Target, the flagellar protein FliJ from Piscirickettsiaceae: MANDRIERIRMLVELAEKELETAQSYLAAQEQTYHQHKEQLDSLTDYQKGYLEALSRPSDTNTTQIHTNQAFLTKVNEAIVTQRHQVAALEDSREEARQHWIQKRAHHQALNRLLEKLEKNETRRLDKQEQKMLDELASQAGSRRLF

Starting binder, a 94-residue miniprotein: SLSPEEVKELVKEIKEIASKEPLTEEEKKEIEKIIEEIVENAGNLEKALEAVLSKIEEAMASSSFSIRLILALVKAWFPLFLKLREEEEEEEEQ

Backbone model:
Amino acid sequence: MANDRIERIRMLVELAEKELETAQSYLAAQEQTYHQHKEQLDSLTDYQKGYLEALSRPSDTNTTQIHTNQAFLTKVNEAIVTQRHQVAALEDSREEARQHWIQKRAHHQALNRLLEKLEKNETRRLDKQEQKMLDELASQAGSRRLF
Amino acid sequence: SLSPEEVKELVKEIKEIASKEPLTEEEKKEIEKIIEEIVENAGNLEKALEAVLSKIEEAMASSSFSIRLILALVKAWFPLFLKLREEEEEEEEQ
Repeated sequence: MANDRIERIRMLVELAEKELETAQSYLAAQEQTYHQHKEQLDSLTDYQKGYLEALSRPSDTNTTQIHTNQAFLTKVNEAIVTQRHQVAALEDSREEARQHWIQKRAHHQALNRLLEKLEKNETRRLDKQEQKMLDELASQAGSRRLF
Repeated sequence: SLSPEEVKELVKEIKEIASKEPLTEEEKKEIEKIIEEIVENAGNLEKALEAVLSKIEEAMASSSFSIRLILALVKAWFPLFLKLREEEEEEEEQ
């Protein structure tokens, strides 16, 4: 019956809504993680730049300081490279989450539109049946009066 | 070599820098260890810088890479280095 089909579609809408909520929460988490790691990369890069600017003054006077500075800059650069790889991986994860969310949103919207259409068609069908019944009753009443 | 007052101010500055990073309790313990080494090496800032670098190397080699700890250590390097450079400039003027 049409009522059973409408109820089954309504259940599918509820399921799709829960899946959309899950996808939205996951996307929000991926966005937050990406931005946190991007900020950390920017902070490290800004620090490197400021440190190099501070070194522009001719003040290193012994070999130990020269070696220590070179070792430090090497480690900062290695940390930057490592963090860039992490940020790139997080960017990919964020994009995957966005595409998944778009798919869940479209599915939920399509099911909602289908449900609305089915409910409106059923309402219209029932209204037409009621109008036909009222028209038949009015015609029968007129016929009885003539006889 | 640093006076006791200079060591106290440097430690305060490093603690302030580290507090701006959202460190875990384990990571905070690593910062405290570095502060202890700086205090022990107050007569030789070059050794204090080597201690910070060694800690950065350890953090980078750790199986649980922590960008937060590395940022705190990297930022702590700067005031130590500036203080060493100030000592060298003062020696050259004399």

All structures and changes in binding described here were computed from predicted interfaces, not measured.

## Variant 1

The binder received Glu50→Lys in helix 3, Phe65→Ile in the following loop and Lys75→Gln in helix 4. Glu50 had grazed target Thr64, Phe65 had rested on target Thr82, and Lys75 had lain against target Tyr47 while hydrogen-bonding to Ser43. With these changes included, the binder was predicted to fall far short of the starting design, the first reference. No reliable complex emerged, leaving the cause unresolved.

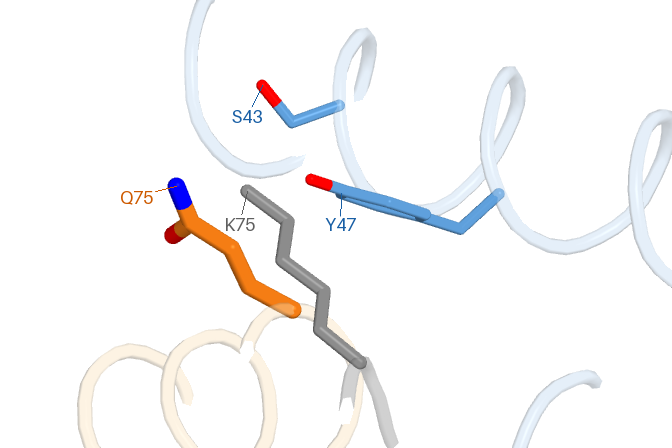
Lys75→Gln near target Ser43 and Tyr47, with the old side chain gray, the new one orange and target residues blue. Each close-up shows one of several predicted models, with close polar atoms joined by dashes; the description keeps to bonds found in a majority of the models.

## Variant 2

Val74→Ala, Arg85→Gln and Glu89→Asn altered helix 4. Val74 had touched target Leu44, Tyr47, Phe72 and Val76; Arg85 had hydrogen-bonded to the target's Ala54 backbone; Glu89 had paired with target Arg57. Set against the reference, this variant was a roughly equivalent binder in the prediction. Ala74 kept target Tyr47 and Phe72, and Gln85 met target Gln65. A new salt bridge from binder Glu57 to target Lys75 may have offset the lost Arg57 pairing.

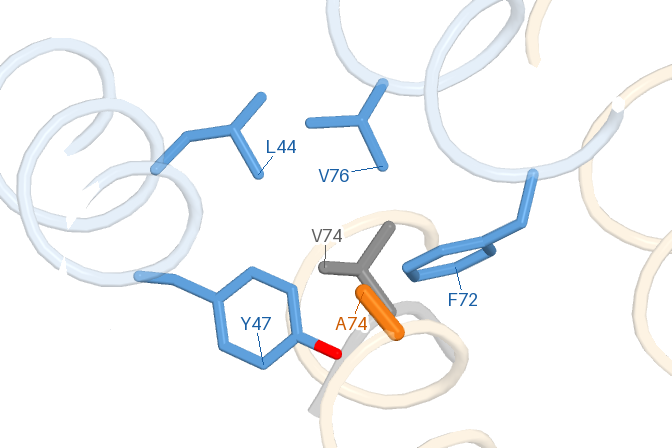
Val74→Ala with target Leu44, Tyr47, Phe72 and Val76.

## Variant 3

Phe81→Gln, Arg85→Lys and Glu92→Lys also fell in helix 4. Phe81 had nestled against target Tyr51, Leu55 and Asn69, Arg85 had bonded to target Ala54, and Glu92 had lacked a steady partner. According to the prediction, the changes made the binder far worse at holding the target. Its position could not be established, but replacing an aromatic ring with an amide plausibly sacrificed hydrophobic packing.

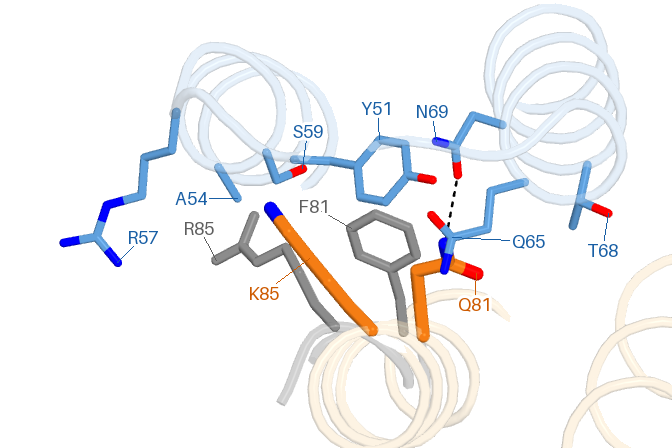
Phe81→Gln and Arg85→Lys near target Tyr51, Ala54, Arg57 and Asn69.

## Variant 4

Leu71→Val, Trp77→His and Phe78→Tyr changed the middle of helix 4. Leu71 had touched target Gln40, Ser43 and Leu44; Trp77, target Tyr51, Thr68 and Phe72; and Phe78, target Tyr47, Tyr51 and Ala54. As a result of the three changes, predicted affinity increased, and this variant became the reference.

Val71 retained target Gln40 and Leu44. His77 preserved tryptophan's hydrogen bond to target Tyr51 and its contact with Phe72, while Tyr78 lay across target Tyr47, Gly50 and Tyr51. Smaller side chains at 71 and 77 may have let the helix settle more closely, though no single change could be credited.

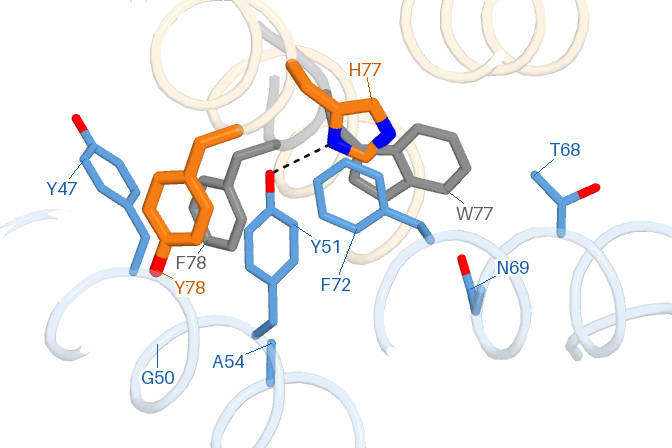
Trp77→His and Phe78→Tyr with target Tyr47, Gly50, Tyr51 and Phe72.

## Variant 5

Ser64→Lys replaced a loop residue without steady contacts, alongside Val74→Ile and Arg85→Lys. In the new reference, Val74 had touched target Leu44 and Tyr47, while Arg85 had touched target Leu55 and hydrogen-bonded to Ser59, Thr61 and the backbones of Ala54 and Arg57. The variant's modelled bond with the target was far weaker than the reference's. Lys64 found no partner, Ile74 kept only target Tyr47, and Lys85 only target Ser59. Thinner contacts at both helix positions probably contributed.

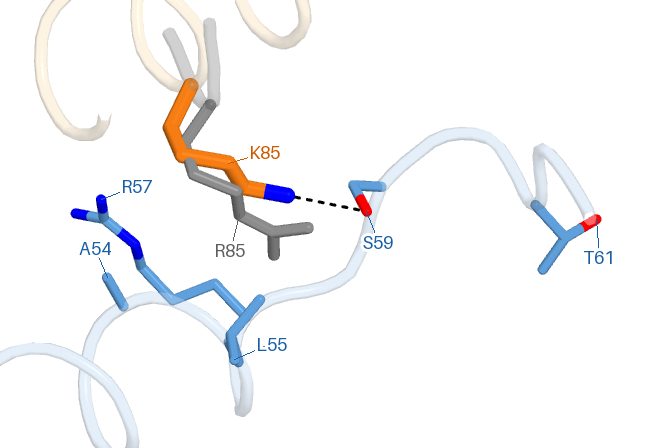
Arg85→Lys with target Ala54, Leu55, Arg57, Ser59 and Thr61.

## Variant 6

Along helix 4 came Val71→Gln, His77→Leu and Leu84→Phe. Val71 had touched target Gln40 and Leu44, His77 target Tyr51 and Phe72, and Leu84 target Gln65. Carrying all three, the binder was expected to underperform the reference by a wide margin. No dependable binding geometry was found. Leucine cannot form histidine's hydrogen bond, and polar glutamine may have suited target Leu44 poorly.

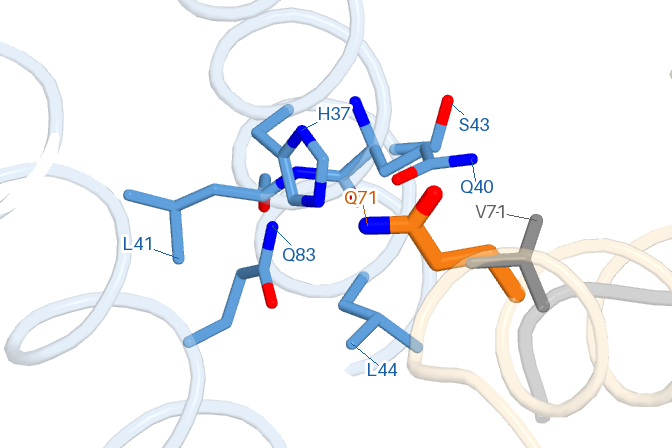
Val71→Gln, laid onto the earlier design's pose, near target Gln40, Ser43 and Leu44.

## Variant 7

His77→Trp restored the original ring, together with Arg85→Lys and Glu92→Lys. His77 had bonded to target Tyr51, Arg85 to the target's loop, and Glu92 had lain along that loop at Pro58, Ser59 and Asp60. Compared with the reference, this was a weaker predicted binder. Trp77 touched target Tyr51 and Phe72 without the hydrogen bond, Lys85 merely rested on target Ala54, and Lys92 grazed target Ser59. The missing hydrogen bonds offered a possible explanation.

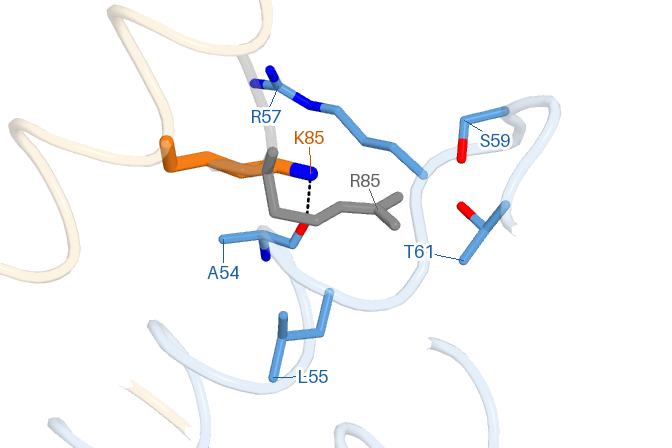
Arg85→Lys beside target Ala54, Arg57, Ser59 and Thr61.

## Variant 8

His77→Tyr, Tyr78→Phe and Phe81→Lys replaced the binder's three rings around target Tyr51. These had also reached target Phe72, Tyr47 and Leu55, respectively. The prediction was that the changes left the binder much worse at holding the target. Tyr77 made no hydrogen bond, Phe78 kept only target Tyr51, and Lys81 lost target Ala54 and Leu55 while bonding to Asn69. That polar contact apparently could not make up for the eroded aromatic cluster.

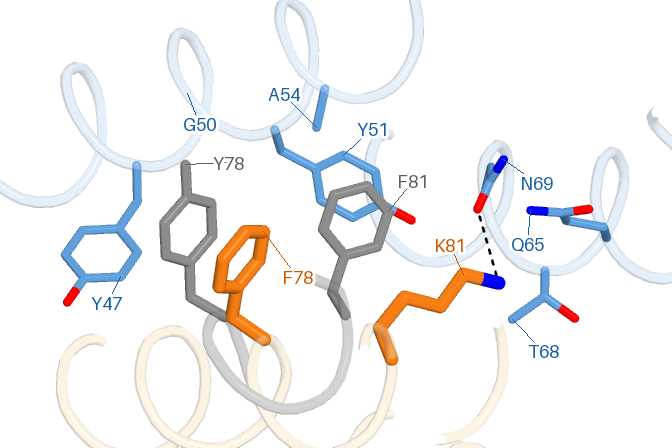
Phe81→Lys and Tyr78→Phe with target Tyr47, Tyr51, Ala54 and Asn69.

## Variant 9

Glu46→Asp in helix 3 joined Ile70→Ala and Leu84→Gly in helix 4. Glu46 had brushed target Asn62 and Gln65, Ile70 had brushed target Leu44 and Ala79, and Leu84 had rested on target Gln65. With these changes, computed affinity decreased sharply. Asp46 and Gly84 had no steady partners, Ala70 stayed marginal, and binder Met60 left target Glu78 and Ala79. Glycine's flexibility and the loss of isoleucine's bulk may have loosened helix 4.

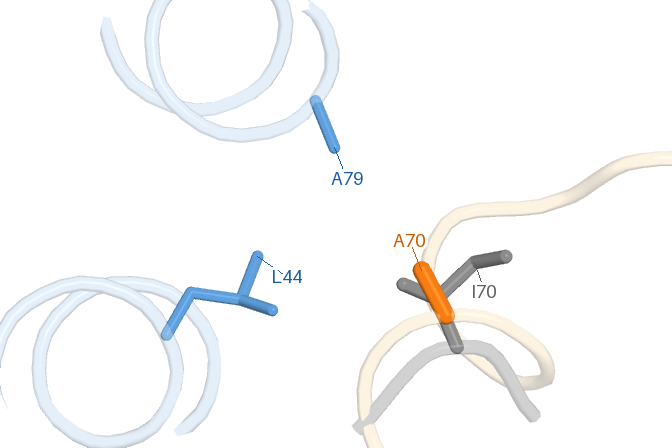
Ile70→Ala with target Leu44 and Ala79.

## Variant 10

This variant combined Glu50→Asn, Phe81→Tyr and Glu88→Ile. Glu50 had skimmed target Thr68, Phe81 had touched target Tyr51, Ala54 and Leu55, and Glu88, late in helix 4, had hydrogen-bonded to target Thr61 and, through its backbone, Asp60. The predicted bond with the target was much weaker than in the reference. Without a trustworthy complex the cause remained uncertain, though isoleucine's side chain cannot hydrogen-bond.

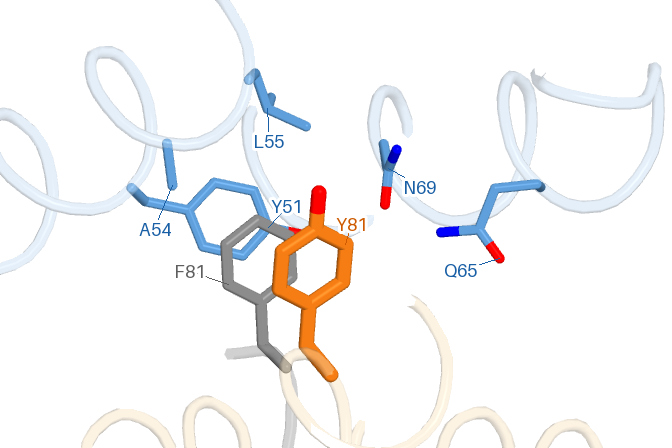
Phe81→Tyr near target Tyr51, Ala54, Leu55 and Asn69.

## Variant 11

Lys12→Glu in helix 1 and Ser54→Lys in helix 3 replaced residues without steady target contacts, while Arg68→Asn, early in helix 4, replaced one that had only grazed target Gln40. With this set included, the binder was predicted to outbind the reference, and it took over that role. Asn68 hydrogen-bonded to target Gln40, a natural pairing of two amides. This was the likeliest source of the gain, although Glu12 and Lys54, still without partners, could have acted indirectly.

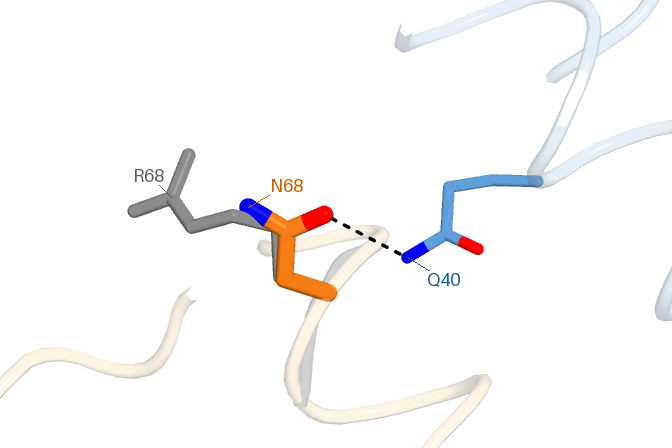
Arg68→Asn with target Gln40.

## Variant 12

Glu50→Gln and the loop change Ser66→Asn replaced residues with no lasting contacts, and Arg85→Lys again altered the link to the target's loop. Against the new reference, the variant was computed to be an about equivalent binder. Gln50 grazed target Thr68, Asn66 stayed free, and Lys85 touched target Ala54 and bonded to Ser59. Lysine thus seemed tolerable here, so it could not simply be blamed for the earlier losses.

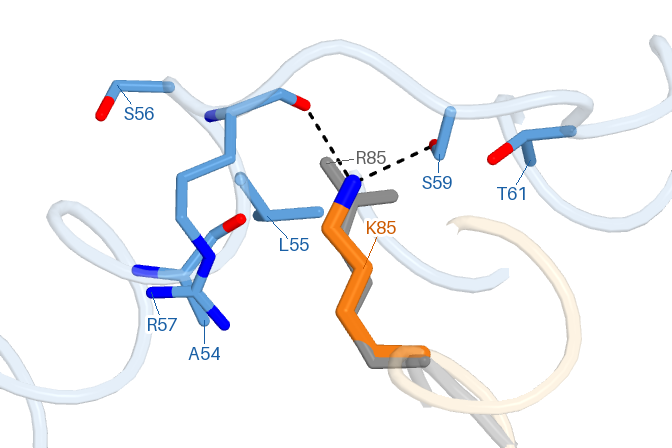
Arg85→Lys near target Ala54, Leu55, Ser59 and Thr61.

## Variant 13

Val74→Ile and Arg85→Lys returned with Glu88→Gln. Val74 had touched target Leu44 and Tyr47, while Arg85 and Glu88 had both bonded to the target's loop, including Thr61. According to the model, the changes made the binder worse at holding the target. Ile74 traded target Leu44 for Phe72, and Lys85 retained most of arginine's bonds, but Gln88 only skimmed the loop. This suggested that the carboxylate at 88 mattered.

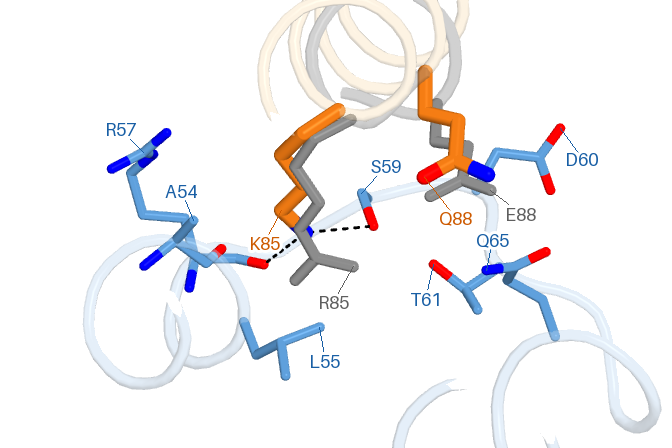
Arg85→Lys and Glu88→Gln with target Arg57, Ser59, Asp60 and Thr61.

## Variant 14

Glu50→Trp enlarged a helix 3 residue with no steady partner. Val74→Ala shortened the side chain facing target Leu44 and Tyr47, and Glu89→Lys reversed the charge paired with target Arg57. As a result, predicted affinity fell steeply, and no credible complex formed. Variant 2 had tolerated Ala74 and a neutral residue at 89, which pointed tentatively to charge repulsion or tryptophan's bulk.

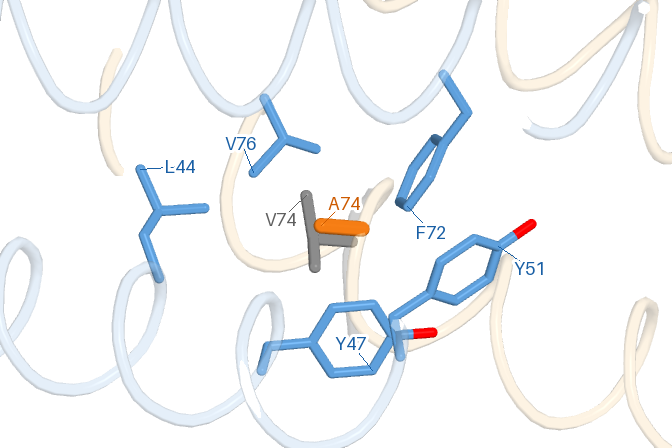
Val74→Ala near target Leu44, Tyr47, Tyr51, Phe72 and Val76.

## Variant 15

Glu46→Met, Phe81→Tyr and Glu91→Asp came together. Glu46 had brushed target Asn62 and Gln65, Phe81 had touched target Tyr51, Ala54 and Leu55, and Glu91, ending helix 4, had lain against the like-charged target Asp60. The modelled bond was weaker than in the reference. Met46 gained target Thr64, Gln65 and Thr68, Asp91 lost contact, and Tyr81 exchanged target Leu55 for Asn69. Its hydroxyl may have drawn the ring away from the nonpolar patch.

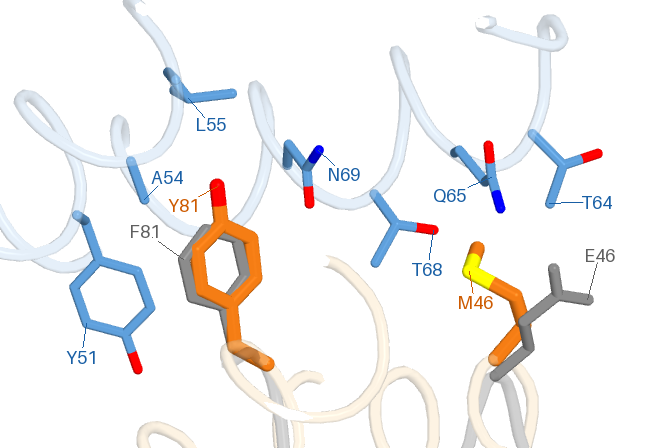
Phe81→Tyr and Glu46→Met with target Tyr51, Leu55, Thr64, Thr68 and Asn69.

## Variant 16

Lys75→Val, Tyr78→Thr and Glu89→Phe altered helix 4. Lys75 and Tyr78 had both lain against target Tyr47, Tyr78 also covering Gly50 and Tyr51, and Glu89 had paired with target Arg57. With these changes present, the binder was expected to trail the reference by far. It could not be placed reliably. Short, β-branched valine and threonine probably covered the target's tyrosines poorly, and both also favor helices less.

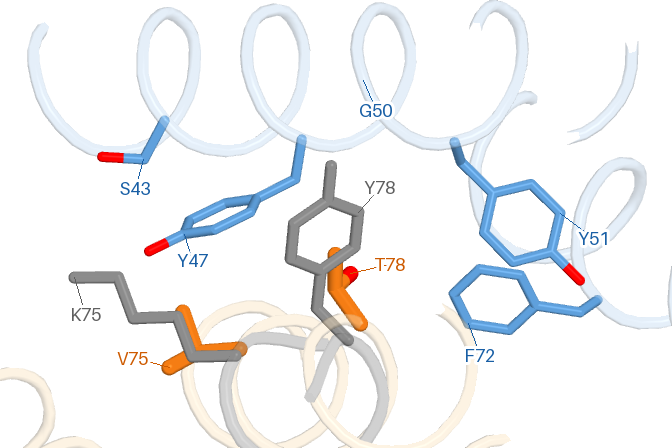
Tyr78→Thr and Lys75→Val near target Tyr47, Gly50 and Tyr51.

## Variant 17

Leu49→Phe in helix 3 accompanied Phe65→Leu and Asn68→Phe. Leu49 had grazed target Gln65, Phe65 had rested on target Thr82, and Asn68 had bonded to target Gln40. Set against the reference, the variant was a weaker binder in the model. Phe49 reached target Thr68 and Phe68 spread over target Gln36, His37 and Gln40, but Leu65 lost its partner. Extra packing on polar surface apparently did not repay the lost hydrogen bond and Thr82 contact.

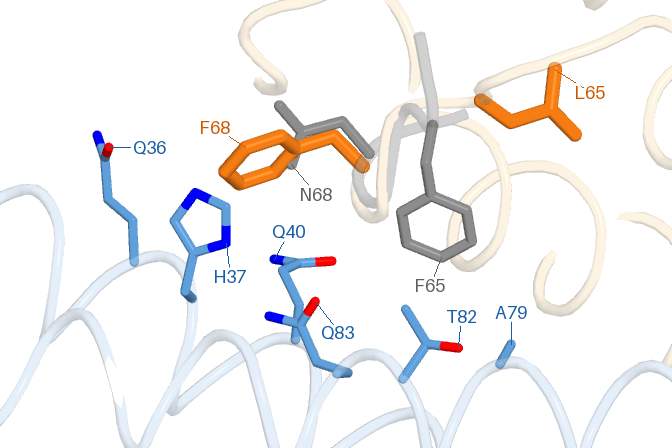
Asn68→Phe and Phe65→Leu with target Gln36, His37, Gln40 and Thr82.

## Variant 18

Glu57→Leu in helix 3, Lys75→Ala and Glu89→Gln replaced charged residues that had touched target Lys75, Tyr47 and Arg57, respectively. By the prediction, they made the binder far worse at holding the target. Each new side chain only grazed the old partner, and binder Leu53 and Met60 lost contacts too. Since variant 2 had tolerated an amide at 89, loosened packing around 57 and 75 seemed the likelier cause.

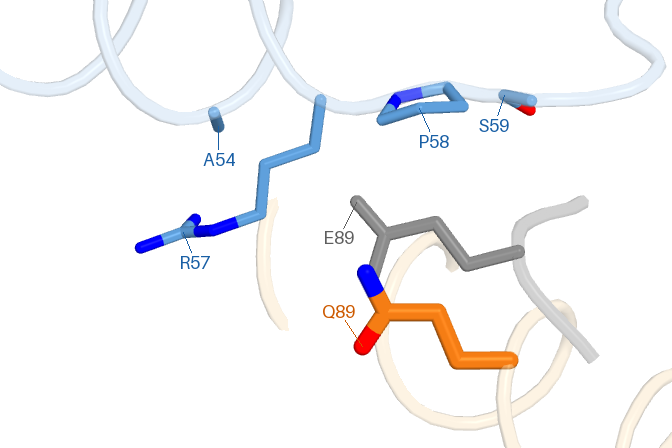
Glu89→Gln with target Ala54, Arg57, Pro58 and Ser59.

## What the predictions favored

The best design was variant 11, which carried Leu71→Val, Trp77→His, Phe78→Tyr, Lys12→Glu, Ser54→Lys and Arg68→Asn. It had a confidently modelled interface and was predicted to bind far better than the start.

Its sequence: SLSPEEVKELVEEIKEIASKEPLTEEEKKEIEKIIEEIVENAGNLEKALEAVLKKIEEAMASSSFSINLIVALVKAHYPLFLKLREEEEEEEEQ

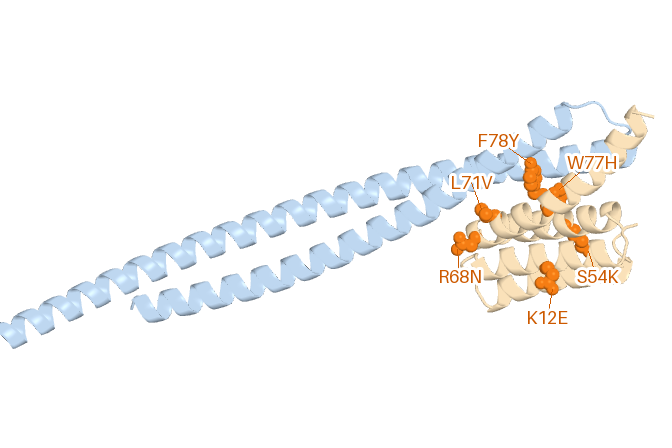
The final complex, with the target pale blue, the binder pale orange and side chains that differ from the start as orange spheres.

The predictions favored a binder helix running along target Leu44, Tyr47 and Tyr51, though grouped changes left individual preferences provisional. At its center were a small hydrogen-bonding ring at 77, tyrosine at 78 and nonpolar phenylalanine at 81. Compact hydrophobic residues suited 71 and 74, and long Lys75 covered target Tyr47. At one end, a short amide at 68 met target Gln40. At the other, arginine or lysine at 85 and glutamates at 88 and 89 engaged the target's loop from Arg57 to Thr61. Binder Leu53, Ile56, Glu57, Met60 and Phe65 added packing along the target helix running from Ala71 to Thr82.

The predictions weighed against combinations that put polar groups at 81, shortened 75 or 78, removed the carboxylate at 88, set a positive charge at 89 or introduced glycine into helix 4.